# Editing a nanobody against FMN reductase (NADH) RutF

The target, RutF: MALADHASDTMTALATASEDDVFAIPTVEKQVYRDGMARLAAAVNIITSTGEGGWVGFTASAVTSVTDSPATLLVCVNKGVQAHATLSANRILCVNTVAGPHEDLAMAFAGGSKDMATRFAGAEWTTMVTGAPVLEGAAVAFDCRVSNIMSGASHDVFFCEVLAVRHSPEADALVYHARKFHRLS

The starting nanobody, numbered sequentially along its chain: QVQLQESGGGLVQPGGSLRLSCAASGFTFSDGIMNWVRQAPGEGREWVSSIFLTDGKTYYADSVKGRFTIARDNVKNTLYLLMDSLKSDDTAVYYCARRTGIPPGKIQFYDSWGQGTQVTVSS

The two are predicted to dock like this:
Amino acid sequence: MALADHASDTMTALATASEDDVFAIPTVEKQVYRDGMARLAAAVNIITSTGEGGWVGFTASAVTSVTDSPATLLVCVNKGVQAHATLSANRILCVNTVAGPHEDLAMAFAGGSKDMATRFAGAEWTTMVTGAPVLEGAAVAFDCRVSNIMSGASHDVFFCEVLAVRHSPEADALVYHARKFHRLS
Amino acid sequence: QVQLQESGGGLVQPGGSLRLSCAASGFTFSDGIMNWVRQAPGEGREWVSSIFLTDGKTYYADSVKGRFTIARDNVKNTLYLLMDSLKSDDTAVYYCARRTGIPPGKIQFYDSWGQGTQVTVSS
Repeated sequence: MALADHASDTMTALATASEDDVFAIPTVEKQVYRDGMARLAAAVNIITSTGEGGWVGFTASAVTSVTDSPATLLVCVNKGVQAHATLSANRILCVNTVAGPHEDLAMAFAGGSKDMATRFAGAEWTTMVTGAPVLEGAAVAFDCRVSNIMSGASHDVFFCEVLAVRHSPEADALVYHARKFHRLS
Repeated sequence: QVQLQESGGGLVQPGGSLRLSCAASGFTFSDGIMNWVRQAPGEGREWVSSIFLTDGKTYYADSVKGRFTIARDNVKNTLYLLMDSLKSDDTAVYYCARRTGIPPGKIQFYDSWGQGTQVTVSS
């Protein structure tokens, strides 16, 4: 199987490999992957937890439903974020899907902070069942226990069983797409 | 090869103003997110401000909101931070940083950094 005169096609990358082994094809270049992922529209979430050092949190878009039997979502967590150790140790977290007014808050939890407490001061927080901070006015909040952690090279995948859900019925959605925020009302 | 070079730091009295610049090369100022991040001695890095290159929308940490302004010049490929009403707490090395990854918000996803410029606010 050789790639003949279809070289102008996105499948051209296959022309350099032996004809039949998809497992020998190198993964795409980092920038090509990032550009594609920028077009995958995603909700914006603030992932929160608590531990011996107090509240922790960070902004993430790598959250998705796994199954409803039992109610399970996953969160991909970079091993280098400040919160990773707390999440790994305490095995609890809340996924706070942000609404339109929370753009500034999402950026605050997206940046580094010398003091985690100052990140939280910009909003009102409560709890549900795990003790993880729950954002007042979030579009939806999923309070979770972590059931499994699958280790990867740069990221861990946290499988999270959902113990409680709260949502704000009037909240609009905040979406990240093409490297900008969009409000869907 | 992406290169970022900050300038414009210095010594200033409380209440003073400074304008930081970041000259960028090796990419087009058309997409991605440009950022200012600061680090005070003995502390972790702290996000200060961002501008989305796609639509020009700006974001600020609460600690600088109303005092700092992030801006860009697409012709000169330059990022700016206009700092007004400076306080001693603003003393830090200020870094220009770029990110192209999702989500907006992990420091580790900054894929290019400058060498930094020192801002010192002292009475």

All structures and outcomes here are computed, not measured.

## D31→N/K106→R/F109→R

Binder D31 forms a salt bridge with target R179, binder K106 rests against target N78 and V81, and binder F109 has no steady partner. The mutant is far inferior to the start by the score. It cannot be placed reliably on the target, and no single edit can be blamed.

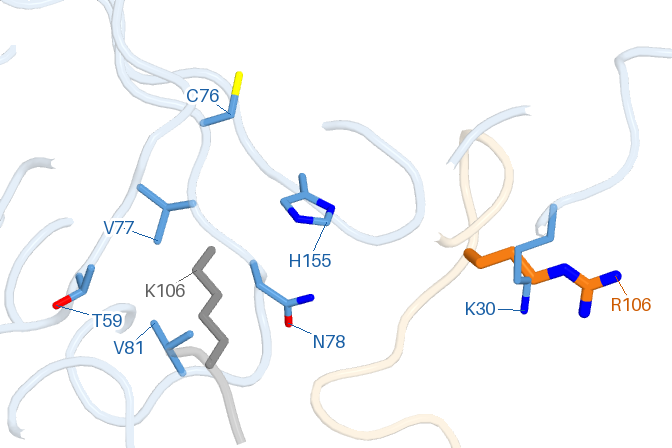
K106→R on the earlier pose, with the old side chain gray, the new one orange and target residues, including N78 and V81, blue. Only one of the repeated predictions is pictured each time, with dashes for its possible hydrogen bonds; the text follows the consensus of the predictions, so the two can differ.

## I107→V

Binder I107 only grazes target A110, G111 and G112. Removing one carbon leaves a far inferior design with an uncertain pose. Such light contacts do not explain so large an effect.

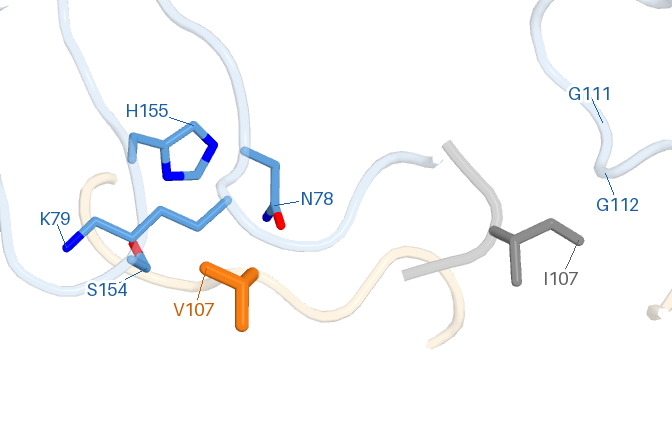
I107→V on the earlier pose, near target N78, G111 and G112.

## T100→V/Q108→H

Binder T100 hydrogen-bonds through its backbone to target R179, and binder Q108 bonds to the backbone of target G80. By the score, this pair is far inferior. No dependable pose emerges; histidine may fail to reproduce glutamine's bond, but neither edit is tested alone.

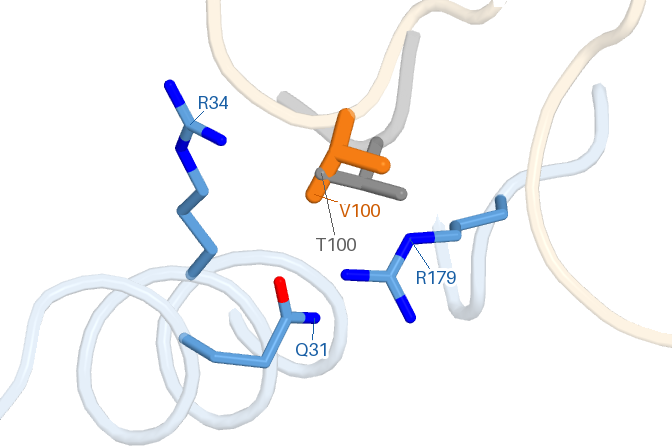
T100→V on the earlier pose, near target Q31, R34 and R179.

## G32→D/S50→F/I107→R

Binder G32, S50 and I107 lightly touch target R179, M107 and A110–G112, respectively. The mutant proves far inferior. Its placement is unresolved, so crowding by the larger side chains is only a guess.

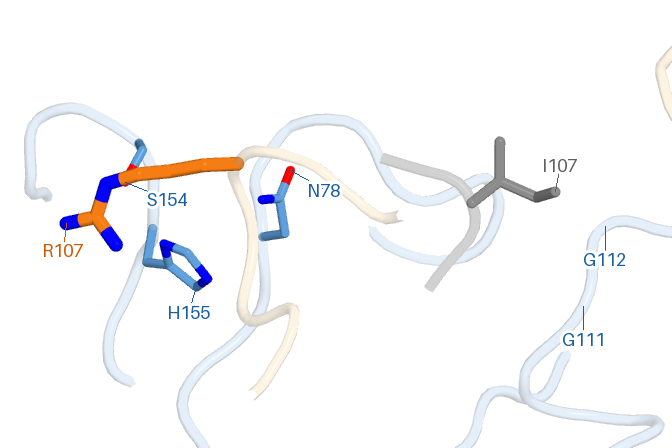
I107→R on the earlier pose, near target G111, G112 and H155.

## T54→D

Binder T54 hydrogen-bonds to the backbone of target R179. Aspartate is far inferior by the score, and the start remains the best design so far. There is no trustworthy pose, but a carboxylate probably cannot replace the threonine hydroxyl as a hydrogen-bond donor.

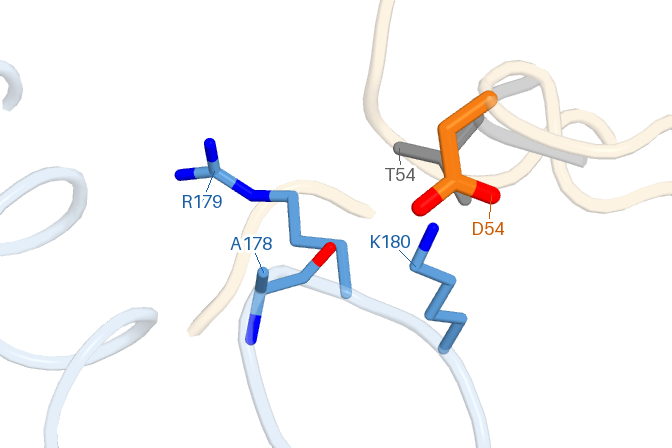
T54→D on the earlier pose, beside target A178, R179 and K180.

## F109→D

Binder F109 makes no lasting contact with the target. This mutant is superior by the score and becomes the best design so far. The aspartate hydrogen-bonds to target N78, suggesting that a polar group is more useful here than an idle ring.

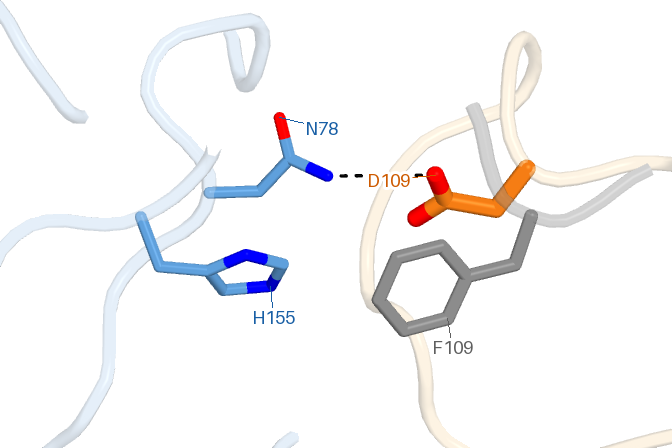
F109→D with target N78 and H155.

## D31→N/D111→R

Binder D31 now lies near the like-charged target D35, while binder D111 forms a salt bridge with target R34. The result is far inferior to the best design so far. Although the pose is uncertain, repulsion between the new arginine and target R34 may outweigh any relief from neutralizing binder D31.

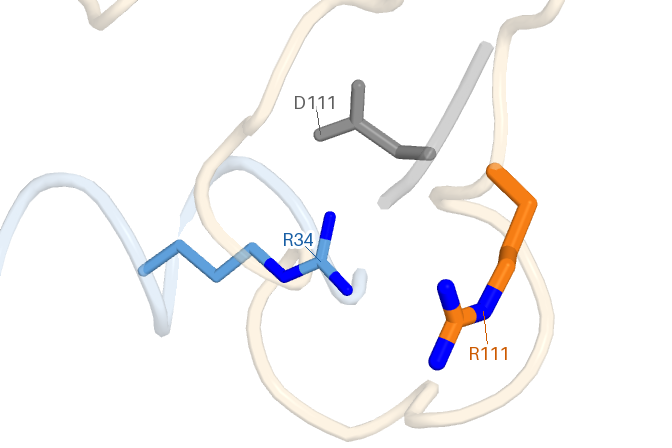
D111→R on the earlier pose, beside target R34.

## P104→S

Binder P104 brushes target T59 and V81. Serine is superior by the score and is carried forward. It only skims target T59, A110 and G111, but binder T100 gains a hydrogen bond to target Q31, and binder I102 and P103 settle against target S61 and Y176, respectively. Removing proline's rigid ring may let the whole CDR3 loop fit better.

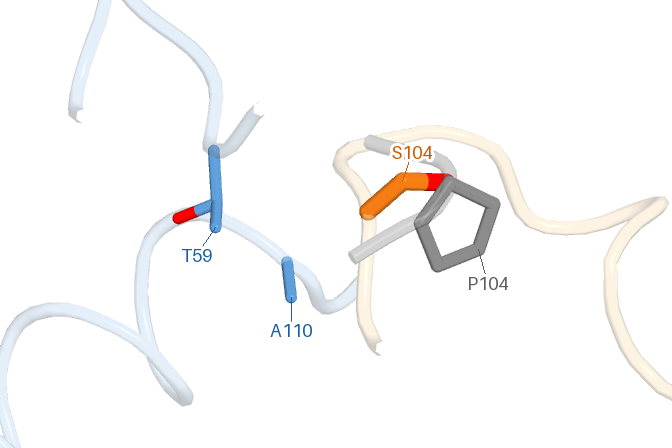
P104→S with target T59 and A110.

## F52→I

Binder F52 lies against target M107, R179, K180 and F181. The score marks this mutant as inferior. Isoleucine keeps only target K180 and F181, and the salt bridge from binder K65 to target D104 is among the losses elsewhere. A broad ring seems better able to span this patch.

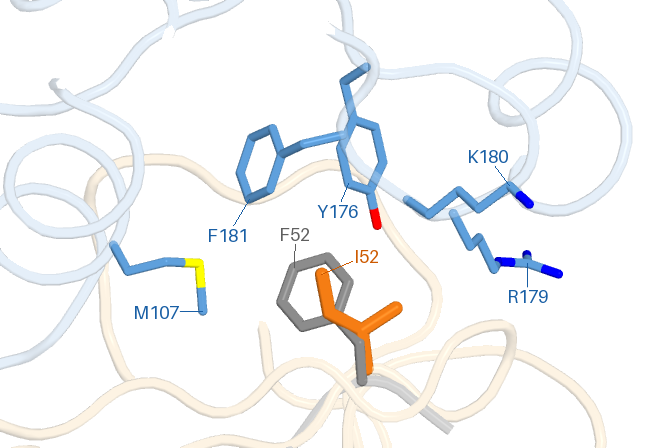
F52→I with target M107, R179, K180 and F181.

## T54→V/D55→T/G105→R

Binder T54 bonds to the backbone of target R179, binder D55 leans on target K180, and binder G105 shares a backbone hydrogen bond with target T59. Together the edits are far inferior. No reliable pose results; losing the hydroxyl at 54 or adding bulk at 105 could each contribute.

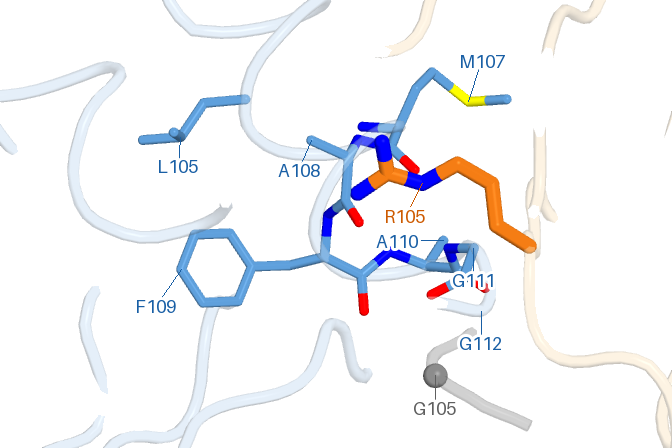
G105→R on the earlier pose, near target M107 through G112.

## G32→N/S104→W/K106→D

Binder G32 grazes target R179, binder S104 skims target T59, A110 and G111, and binder K106 hydrogen-bonds to target N78. The mutant is superior by the score, and all three edits are kept.

Binder W104 spreads across target T59, A60, S61, M107, A110, Y176 and F181. Binder D106 meets target V81 and bonds to the backbone of target Q82, while binder N32 stays peripheral. Added burial and the new bond may offset the lost salt bridge between binder D31 and target R179, though the credit cannot be divided.

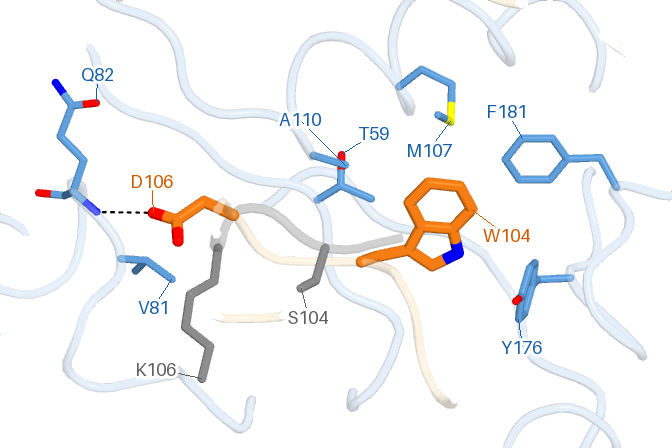
S104→W/K106→D with target T59, V81, Q82, M107 and Y176.

## Y59→F

Binder Y59 hydrogen-bonds to target E103 and lies against target E103, D104, M107 and F181. The mutant is about level by the score, so tyrosine stays. Phenylalanine loses the bond but keeps the packing, which suggests that the ring matters more than its hydroxyl.

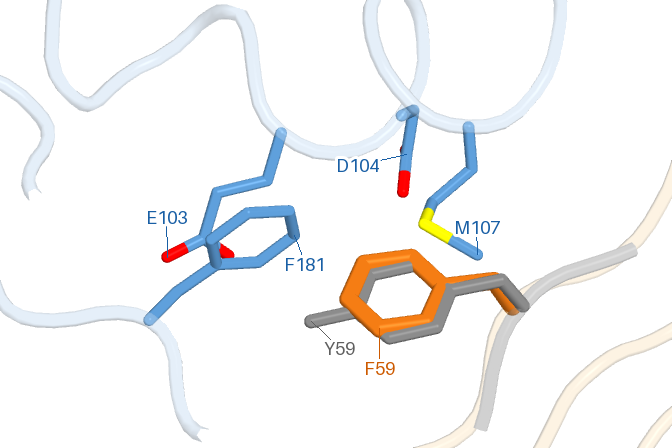
Y59→F with target E103, D104, M107 and F181.

## Y59→N/R98→K/G105→S

Binder Y59 covers that same patch, binder R98 hydrogen-bonds to target Q31, and binder G105 pairs its backbone with that of target T59. This combination is far inferior. Asparagine retains only target M107, lysine has no steady partner, and serine loses the backbone bond, merely brushing target N78 and A110. Any of these losses could matter.

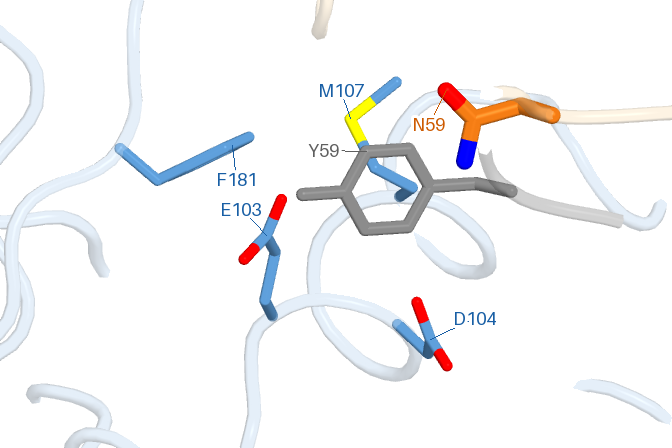
Y59→N with target E103, D104, M107 and F181.

## W104→S/I107→F

Binder W104 covers the broad surface around target T59 and Y176, while binder I107 just reaches target A110 and G112. By the score the mutant is superior, and it becomes the best design so far.

Serine makes only light contact, but binder F107 now rests on target G112, and binder I102 and P103 gain contacts with target Y176 and M107, respectively. A flat ring may suit the exposed backbone of a glycine, and the neighbors may compensate for tryptophan. The paired edits do not show that removing tryptophan helps by itself.

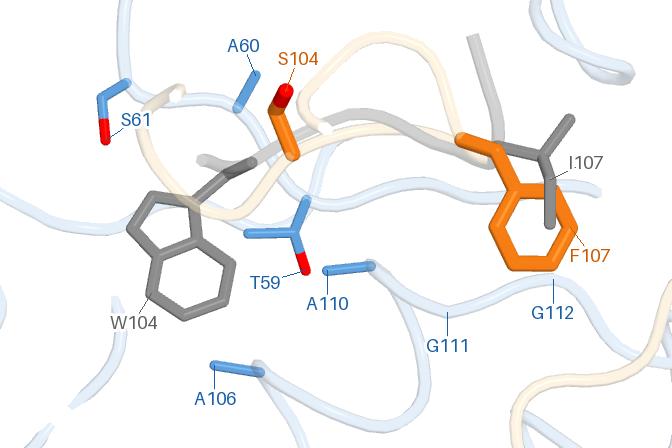
W104→S/I107→F with target T59, A60, A110 and G112.

## I102→F

Binder I102 sits against target S61 and Y176. The score is essentially unchanged, and isoleucine is retained. Phenylalanine also reaches target V44, T59 and A60, so more contact need not mean stronger predicted binding.

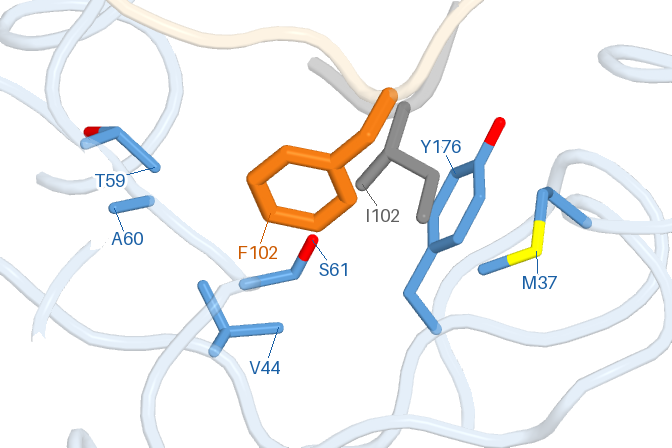
I102→F with target V44, T59, A60, S61 and Y176.

## F52→G/Y59→W

Binder F52 and Y59 both touch target M107 and F181, the first extending to target R179 and K180, the second to target E103 and D104. The mutant comes out far inferior. Glycine makes no steady contact, while tryptophan bonds to target D104 but leaves target E103 and F181. The pose shifts and binder T54 loses its hydrogen bond. Losing the ring at 52 plausibly contributes, as F52→I suggests.

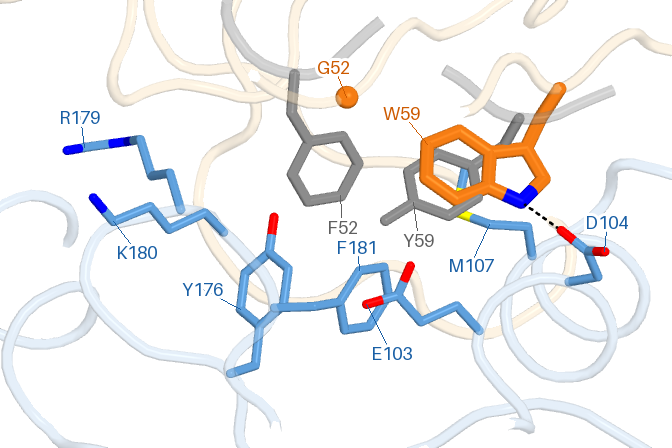
F52→G/Y59→W with target E103, D104, M107, R179 and F181.

## The best design

The overall best carries G32→N/P104→S/K106→D/I107→F/F109→D. It is far superior to the start by the score, and its interface is predicted with confidence.

Its sequence: QVQLQESGGGLVQPGGSLRLSCAASGFTFSDNIMNWVRQAPGEGREWVSSIFLTDGKTYYADSVKGRFTIARDNVKNTLYLLMDSLKSDDTAVYYCARRTGIPSGDFQDYDSWGQGTQVTVSS

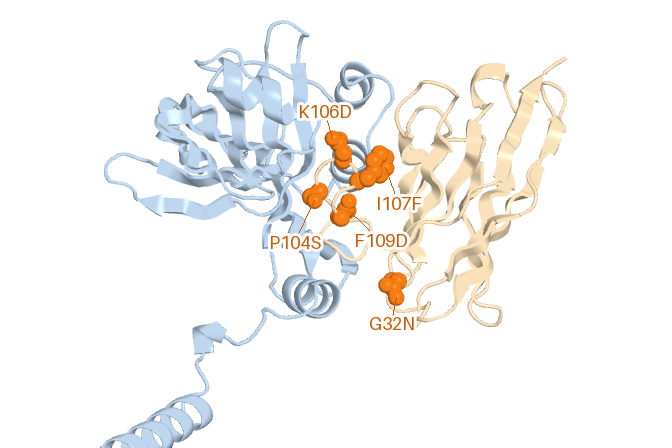
The whole final complex, with the target pale blue, the binder pale orange and side chains that differ from the start as orange spheres.

## What RutF wants from a binder

The predictions favor aromatic rings at binder positions 52 and 59, over target M107 and F181, and threonine at binder 54 to bond with the backbone of target R179. Binder W47 adds contact with target M107 and G112, and binder K57 and K65 pair with target E103 and D104, though these three binder positions are untested.

In CDR3, the favored design has serine rather than proline at 104, glycine at 105 against target T59, and phenylalanine at 107 against target G112. Aspartate is favored at binder 109, although its final contact is a bond from its own backbone to target R34. Binder D106, introduced alongside other edits, ends in a salt bridge with target R119.

The predictions disfavor isoleucine at binder 52, aspartate at 54 and valine at 107. With less certainty, because the edits come in groups, they also argue against removing the ring at binder 59, enlarging 105 or reversing the charge at 111.